Student: Which surface of this cold-shock protein from Phycisphaerae bacterium does the antibody Fv cover?

Target: MPLGTITRFFKKQGYGYITPDGNDGDYVVVLDEVVSDRLVEFGEGVRVQFEEGDDAMGLRASNVVVLEMPETGLLP

Starting design: VH: QVQLVQSGAEVKKPGASVKVSCKASGYMTGIAIFHWVRQAPGQGLEYMGWIVLFLDKTNYAQKFQGRVTMTRDTSISTVYMEVRRLRSDDTAVYYCATEMTYSVVWGQGTLVTVSS VL: DIVMTQSPSSLSASVGDRVTITCRASQNIGNELHWYQHEPGKAPKLLIYAANKLQGGVTSRFSGSGSGTDFTLTISTLQPEDFATYYCLQDYDEIDTFGGGTKVDIK

This is the structural model for those sequences.
């Protein structure tokens, strides 16, 4: 399961993007695919592990697990 | 590189429904959300709502609550927007749009004319 | 829904003029304000995103400023291709809203 970083996340709409380590294209992540319970701290800079998917609508992440929080991250 | 192609123009009578399709094609990465926007003759752009594909989640501007339904068929890269109980002031060009990491892609627009 | 009040609704200007257009949000939206150019018969074109960032491929005659509730689009030296209608759009809330538009016509 590859590692990556959340580069953008839109909490109200429930989707965002994961940039994988190694410069593969960005993956779409939706809240239903996040298996971690800490959604309050799910946002830009969060490190994740995920399963790669590719379908008619492009690259998608599944089974997304939060690995660690940003050291000094502030919640809005 | 991504293109959105919308279904063709439609003429409807008041009280009918219209369903506009928006098909994404090309080399796709990062497509998650579609927006619908309309412009009536002589008027400004009006935001209608959005659909997030893989959450099956929608939200509509207050004006359209109860009359608009957005759906998707991810197997054919297509989203749909339906307006029910059409009125003459629903005559407009309807646009779909999708966000990508650094750009926004728009469909070509679909003219819906509502006349008796 | 957040109300975006755009002004003026129309203006007449000559090639070479400096043009400013304003948007006011009904609540604080941070920098989540974008500017679009729209010509009849074409899809809208993104000019400025996040209040002040120039979209790739857009001429630097366009600039944006502001944060919170008050935002400005500036065209430094109006060119013939800039005669169009301009819209602000907020995406801070769950539902986007456009301003009413500013039509820029040839004087």
């Amino acid at each position: 399961m590859p590692l990556g970083t959340i580069t953008r996340f839109f909490k109200k709409q429930g989707y965002g993007y994961i940039t994988p380590d190694g410069n593969d294209g960005d993956y779409v992540v939706v809240l239903d695919e996040v298996v971690s319970d800490r959604l309050v701290e799910f946002g830009e800079g969060v490190r994740v592990q995920f399963e790669e998917g590719d379908d008619a609508m492009g690259l998608r992440a599944s089974n997304v697990v939060v690995l660690e929080m940003p050291e000094t991250g502030l919640l809005p | 590189q991504v293109q959105l192609v919308q279904s063709g123009a439609e003429v409807k009578k008041p009280g009918a429904s219209v369903k506009v399709s928006c098909k994404a094609s090309g080399y796709m990465t990062g497509i998650a959300i579609f927006h619908w926007v309309r412009q009536a003759p002589g008027q400004g752009l009006e935001y209608m709502g959005w659909i997030v594909l893989f959450l099956d989640k929608t939200n509509y501007a207050q004006k359209f609550q109860g009359r608009v339904t957005m759906t998707r068929d991810t197997s054919i890269s297509t989203v749909y927007m339906e307006v029910r109980r059409l009125r003459s002031d629903d005559t407009a060009v309807y646009y779909c749009a999708t966000e990508m990491t650094y750009s926004v892609v728009w469909g070509q627009g679909t003219l819906v004319t509502v006349s008796s | 829904d957040i109300v975006m009040t755009q002004s003026p609704s129309s203006l007449s200007a000559s090639v070479g003029d400096r043009v400013t257009i304003t948007c006011r949000a009904s609540q604080n939206i941070g920098n989540e304000l974008h500017w679009y150019q729209h010509e009849p018969g074409k899809a809208p074109k993104l000019l400025i995103y996040a209040a002040n960032k120039l979209q790739g491929g857009v001429t630097s005659r366009f600039s944006g400023s502001g944060s919170g509730t008050d935002f400005t689009l500036t065209i430094s030296t109006l060119q013939p291709e800039d005669f169009a209608t301009y819209y602000c759009l907020q995406d801070y809330d769950e539902i986007d809203t456009f301003g009413g538009g500013t039509k820029v016509d040839i004087k």

Tutor: Mostly a face of strands, where the target's Y15, Y17 and V28 lie, plus loops carrying K12, Q13, D26 and M57. Numbering runs sequentially along each chain. All structures and binding changes here are computed predictions, not observations.

Student: With the starting design as the baseline, which way does VH G30->A/L55->Q shift affinity?

Tutor: Neither way; predicted affinity is about unchanged. In CDR-H1, A30 keeps the backbone hydrogen bond to target Y17 and adds contact with Y17 and V28. In CDR-H2, polar Q55 gives up leucine's packing against target G14, V30 and D32. Gain and loss may cancel, and the baseline stays.

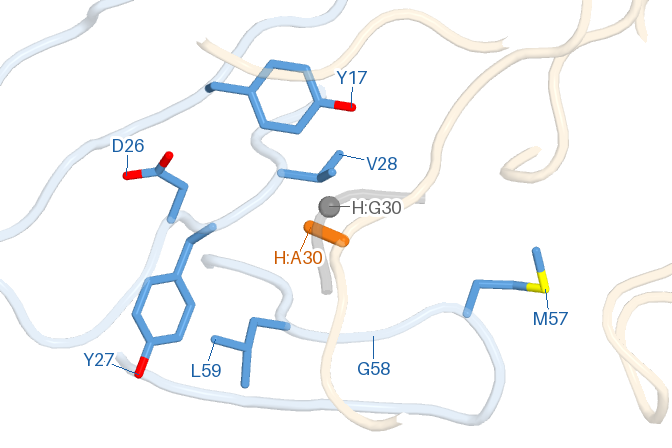
VH G30->A near target Y17 and V28, with the old side chain gray, the new one orange and target residues blue. The close-ups each come from a single predicted structure, whose polar contacts are dashed; the text counts only contacts that most of the models share.

Student: How does VH T29->V/I31->G/V52->L look for binding?

Tutor: Poor; predicted binding deteriorates, so the baseline stands. VH T29 rests on target L59, I31 grazes V28 and M57, and V52 meets Q13 and Y15. The variant has no reliable pose, leaving the cause unclear.

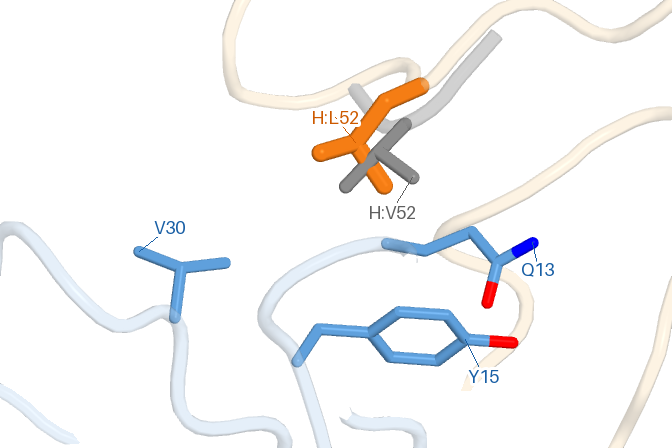
VH V52->L beside target Q13, Y15 and V30.

Student: Does VH A32->L/L53->P make the binder stickier?

Tutor: No, it is predicted to be far less sticky, with no dependable pose, and is dropped. VH A32 nestles against target Y15 and V28, where leucine may not fit. Proline also replaces the leucine touching target M57, so either could be responsible.

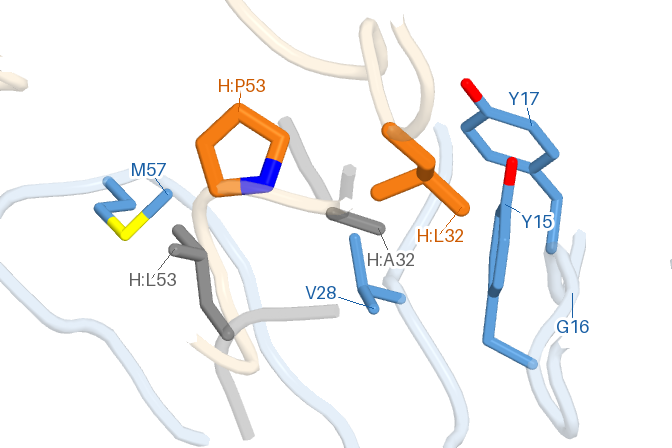
VH A32->L/L53->P near target Y15, V28 and M57.

Student: Which way does VH G30->R/E99->S move affinity?

Tutor: Sharply downward in the prediction, so we discard it. The pose is uncertain, but arginine may crowd the spot where VH G30 bonds to target Y17, and serine may be too short to keep the hydrogen bond from CDR-H3's E99 to target Y15.

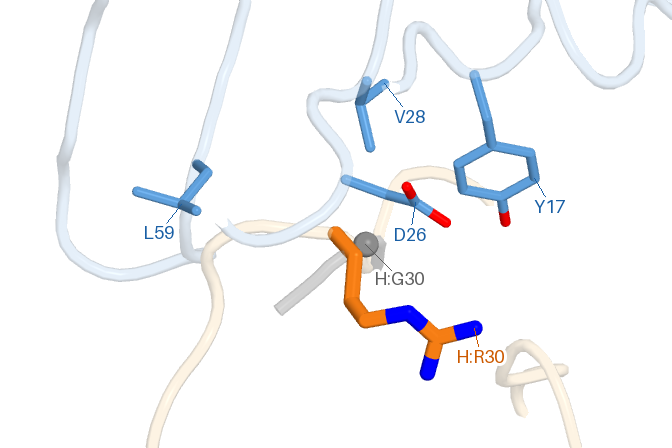
VH G30->R laid onto the earlier pose, near target Y17, D26 and V28.

Student: How about VH I31->V/Y102->H?

Tutor: Promising: predicted binding improves, and this becomes the baseline. VH V31 still brushes target V28 but leaves M57, while H102 just reaches target D26, where tyrosine had no stable contact. Such faint contacts do not explain the gain.

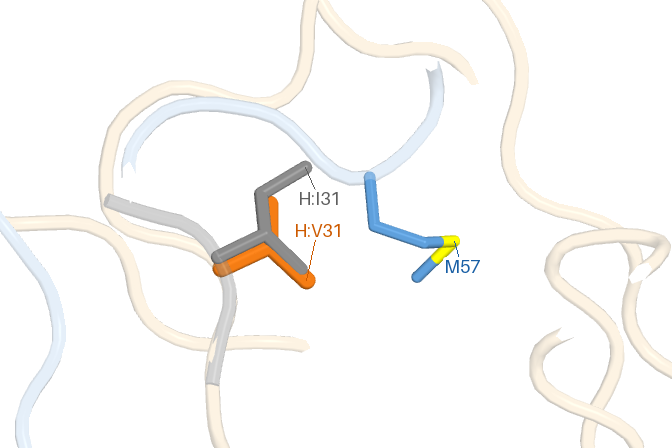
VH I31->V near target M57.

Student: Is the binder stickier with VH G30->W/L53->I?

Tutor: No, far less sticky by prediction, and the baseline holds. No trustworthy pose emerges. Isoleucine alters the contact with target M57, but I suspect bulk beside target Y17: alanine is tolerated at VH 30, whereas arginine and tryptophan both appear in large losses, though never alone.

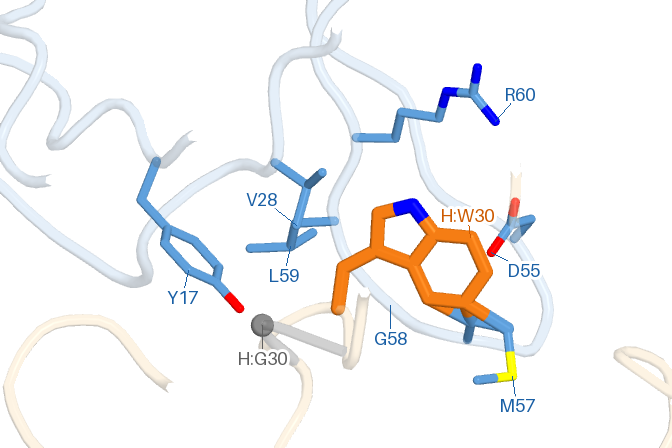
VH G30->W among target Y17, V28, M57 and L59.

Student: Where does VH V52->I/L55->S/K57->S send affinity?

Tutor: Nowhere much; expected affinity is similar, so the baseline remains. VH I52 keeps target Y15 but loses Q13, S55 retains only V30, and S57 lacks lysine's hydrogen bond to the K12 backbone. New packing, VH T29 against target L59 and F54 against V28, may compensate.

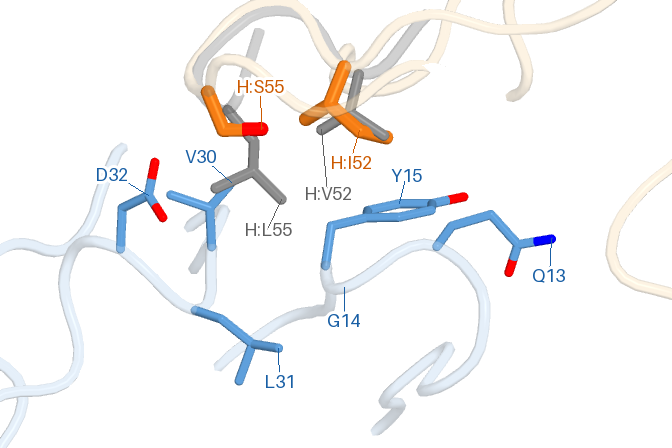
VH L55->S/V52->I near target Q13, Y15 and V30.

Student: How does VH A32->L with VL E94->L look?

Tutor: Very poor; modelled binding deteriorates greatly, the pose is unresolved, and we set it aside. VL E94, in CDR-L3, lies against target K12, and leucine removes a charge suited to that lysine. Still, VH L32 now features in both this loss and an earlier one, suggesting little room beside target Y15 and V28.

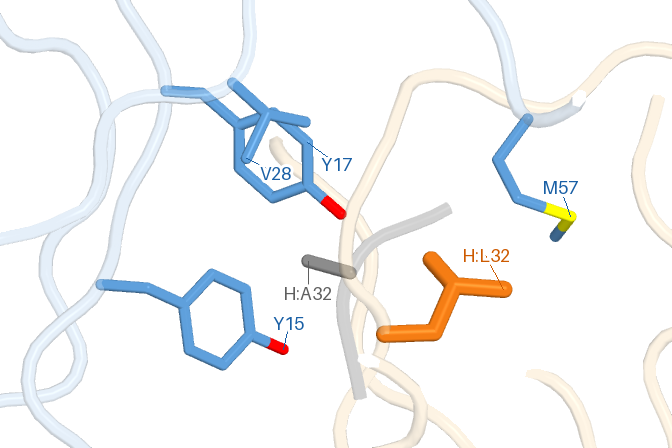
VH A32->L beside target Y15, Y17 and V28.

Student: Does VH V31->Y/T101->W with VL D96->N add stickiness?

Tutor: Yes, it is predicted to be stickier and becomes the baseline, in a shifted pose. Where valine only skimmed target V28, VH Y31 lies against V28, M57, G58 and R60 and hydrogen-bonds to D55, with its backbone bonding to Y17. VH W101 keeps threonine's packing against target Y17 and D26, trading the D26 hydrogen bond for a backbone one to R8. VL N96 bonds to target K12, where aspartate made no lasting contact. Broad rings plausibly suit this exposed face, but the mutations share the credit.

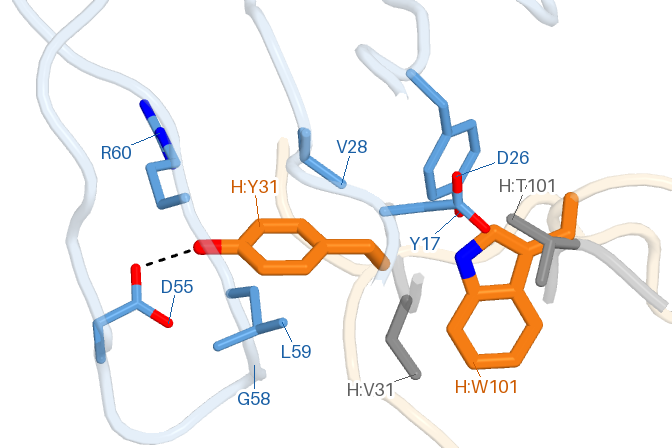
VH V31->Y/T101->W among target Y17, D26, V28, D55 and R60.

Student: Which direction does affinity take with VH Y31->K/F54->R/L55->I?

Tutor: Downward, the model suggests, so we keep the baseline. VH K31 forms a salt bridge with target D26 but abandons tyrosine's patch. R54 pairs with target D55, yet loses phenylalanine's contact with Y15 and approaches the like-charged R60. I55 settles closer against Y15 and V30. The salt bridges apparently fail to repay the lost aromatic packing.

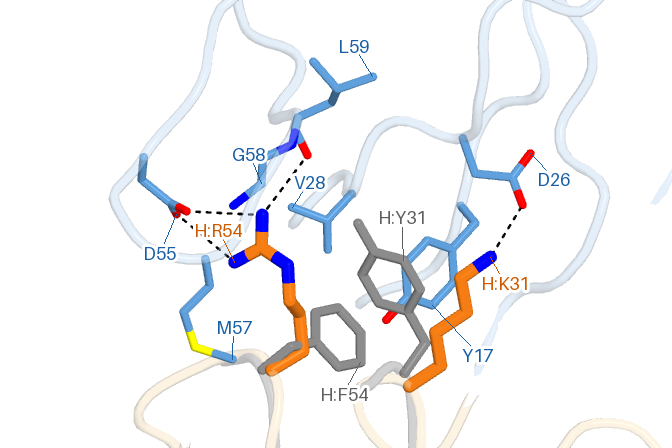
VH Y31->K/F54->R near target D26, V28 and D55, with the old binder laid onto the new pose.

Student: What is the outlook for VH Y31->L/I33->V with VL D93->L?

Tutor: Very poor; computed binding falls steeply, and the baseline is retained. VH V33 still meets target F10, Q13 and Y15, and VL L93 keeps the backbone bond to K12. VH L31, however, keeps only its backbone bond to Y17. Losing tyrosine's packing and its bond to target D55 is the likeliest cause.

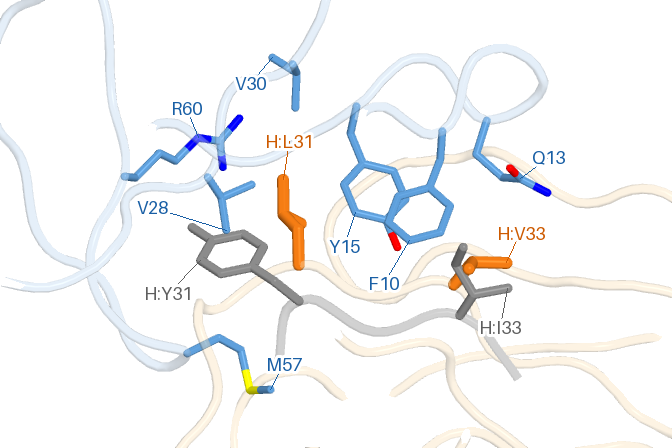
VH Y31->L/I33->V near target F10, Y15, V28 and M57.

Student: Does VH T29->A/S103->E make it stickier?

Tutor: Yes, stickier in the prediction, giving a new baseline. VH A29 loses threonine's hydrogen bond to the target M57 backbone, and position 103 has no persistent contact before or after. Meanwhile VH Y27 gains hydrogen bonds to target D26, and M28 meets Y17, so the benefit may come from CDR-H1 resettling.

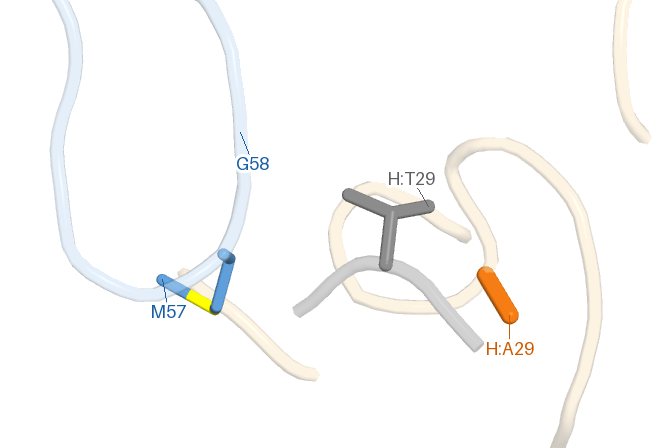
VH T29->A near target M57 and G58.

Student: Which way does affinity go for VH E99->R with VL Y92->H/D93->S?

Tutor: Far downward, as modelled, and none is kept. In the baseline, VH E99 forms a salt bridge with target R8 and touches F10, so arginine there would probably be repelled. VL Y92 grazes target K12, and D93 bonds to it through the backbone. Without a credible pose, the blame stays uncertain.

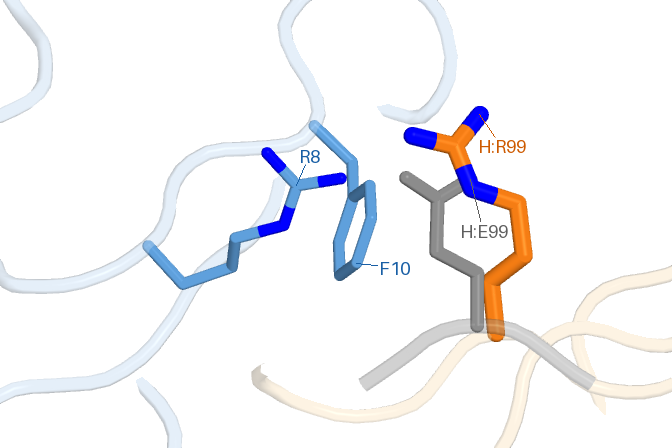
VH E99->R beside target R8 and F10.

Student: How does binding fare with VH W50->F/F54->L?

Tutor: Very poorly; it is predicted to weaken greatly, with no clear pose, so the baseline stands. VH W50 leans on target Q13, and F54 spans Y15, V28 and M57. Smaller side chains may leave gaps at either site.

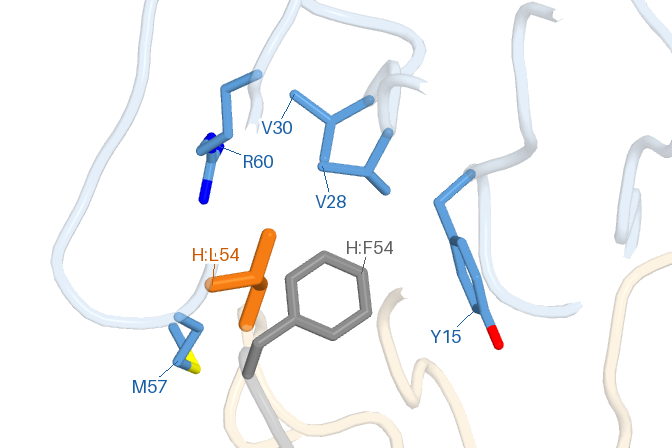
VH F54->L laid onto the earlier pose, near target Y15, V28 and M57.

Student: Is it stickier with VH L53->P and VL D93->A?

Tutor: Yes, predicted to be stickier, and both carry forward. VH 53 now has no regular target contact as either residue, and VL A93 keeps the backbone bond to target K12, so contacts do not explain the gain. Proline might steady CDR-H2. Its earlier loss came alongside VH A32->L and before the pose shifted.

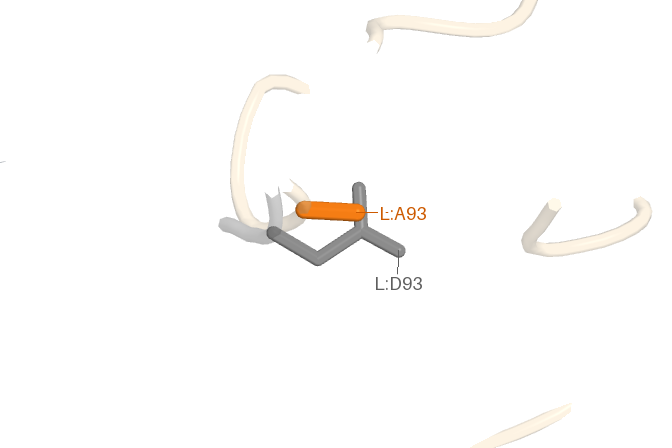
VL D93->A, with no target residue close enough to be drawn.

Student: Which design is best overall?

Tutor: That one, with a confidently modelled interface and far better predicted binding than the start. It carries VH T29->A/I31->Y/L53->P/T101->W/Y102->H/S103->E and VL D93->A/D96->N.

Final design: VH: QVQLVQSGAEVKKPGASVKVSCKASGYMAGYAIFHWVRQAPGQGLEYMGWIVPFLDKTNYAQKFQGRVTMTRDTSISTVYMEVRRLRSDDTAVYYCATEMWHEVVWGQGTLVTVSS VL: DIVMTQSPSSLSASVGDRVTITCRASQNIGNELHWYQHEPGKAPKLLIYAANKLQGGVTSRFSGSGSGTDFTLTISTLQPEDFATYYCLQDYAEINTFGGGTKVDIK

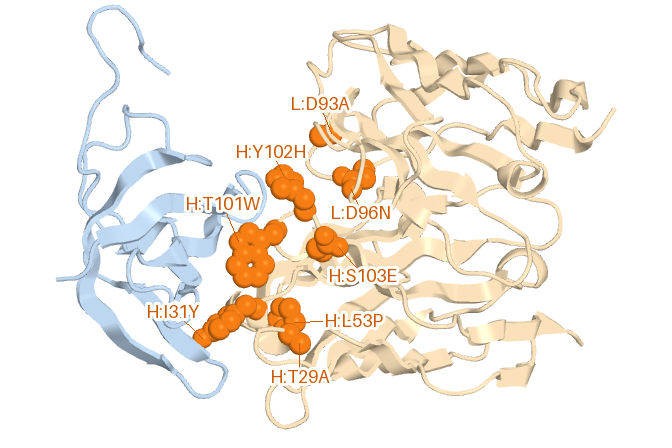
The final complex, with the target pale blue, the binder pale orange and side chains that differ from the start as orange spheres.

Student: So what does this target want from a binder?

Tutor: The predictions favor aromatic coverage with polar anchors. Tyrosine at VH 31 covers target V28, M57 and R60 while bonding to D55. Phenylalanine at VH 54 spans Y15, V28 and V30, and tryptophan at VH 101 lies against T7, R8 and Y17. Hydrophobic VH I33, W50 and V52 gather around target Q13, with I33 and V52 also meeting Y15. Target R8 suits an acid at VH 99, E44 bonds to VH H102, and K12 is held by VL D91, N96 and the backbone of A93.

The predictions argue against bulk at VH 30 or 32, shrinking or replacing the rings at VH 31, 50 and 54, and positive charge facing target R8 or R60. Since every step combines mutations, these single-position preferences remain inferences.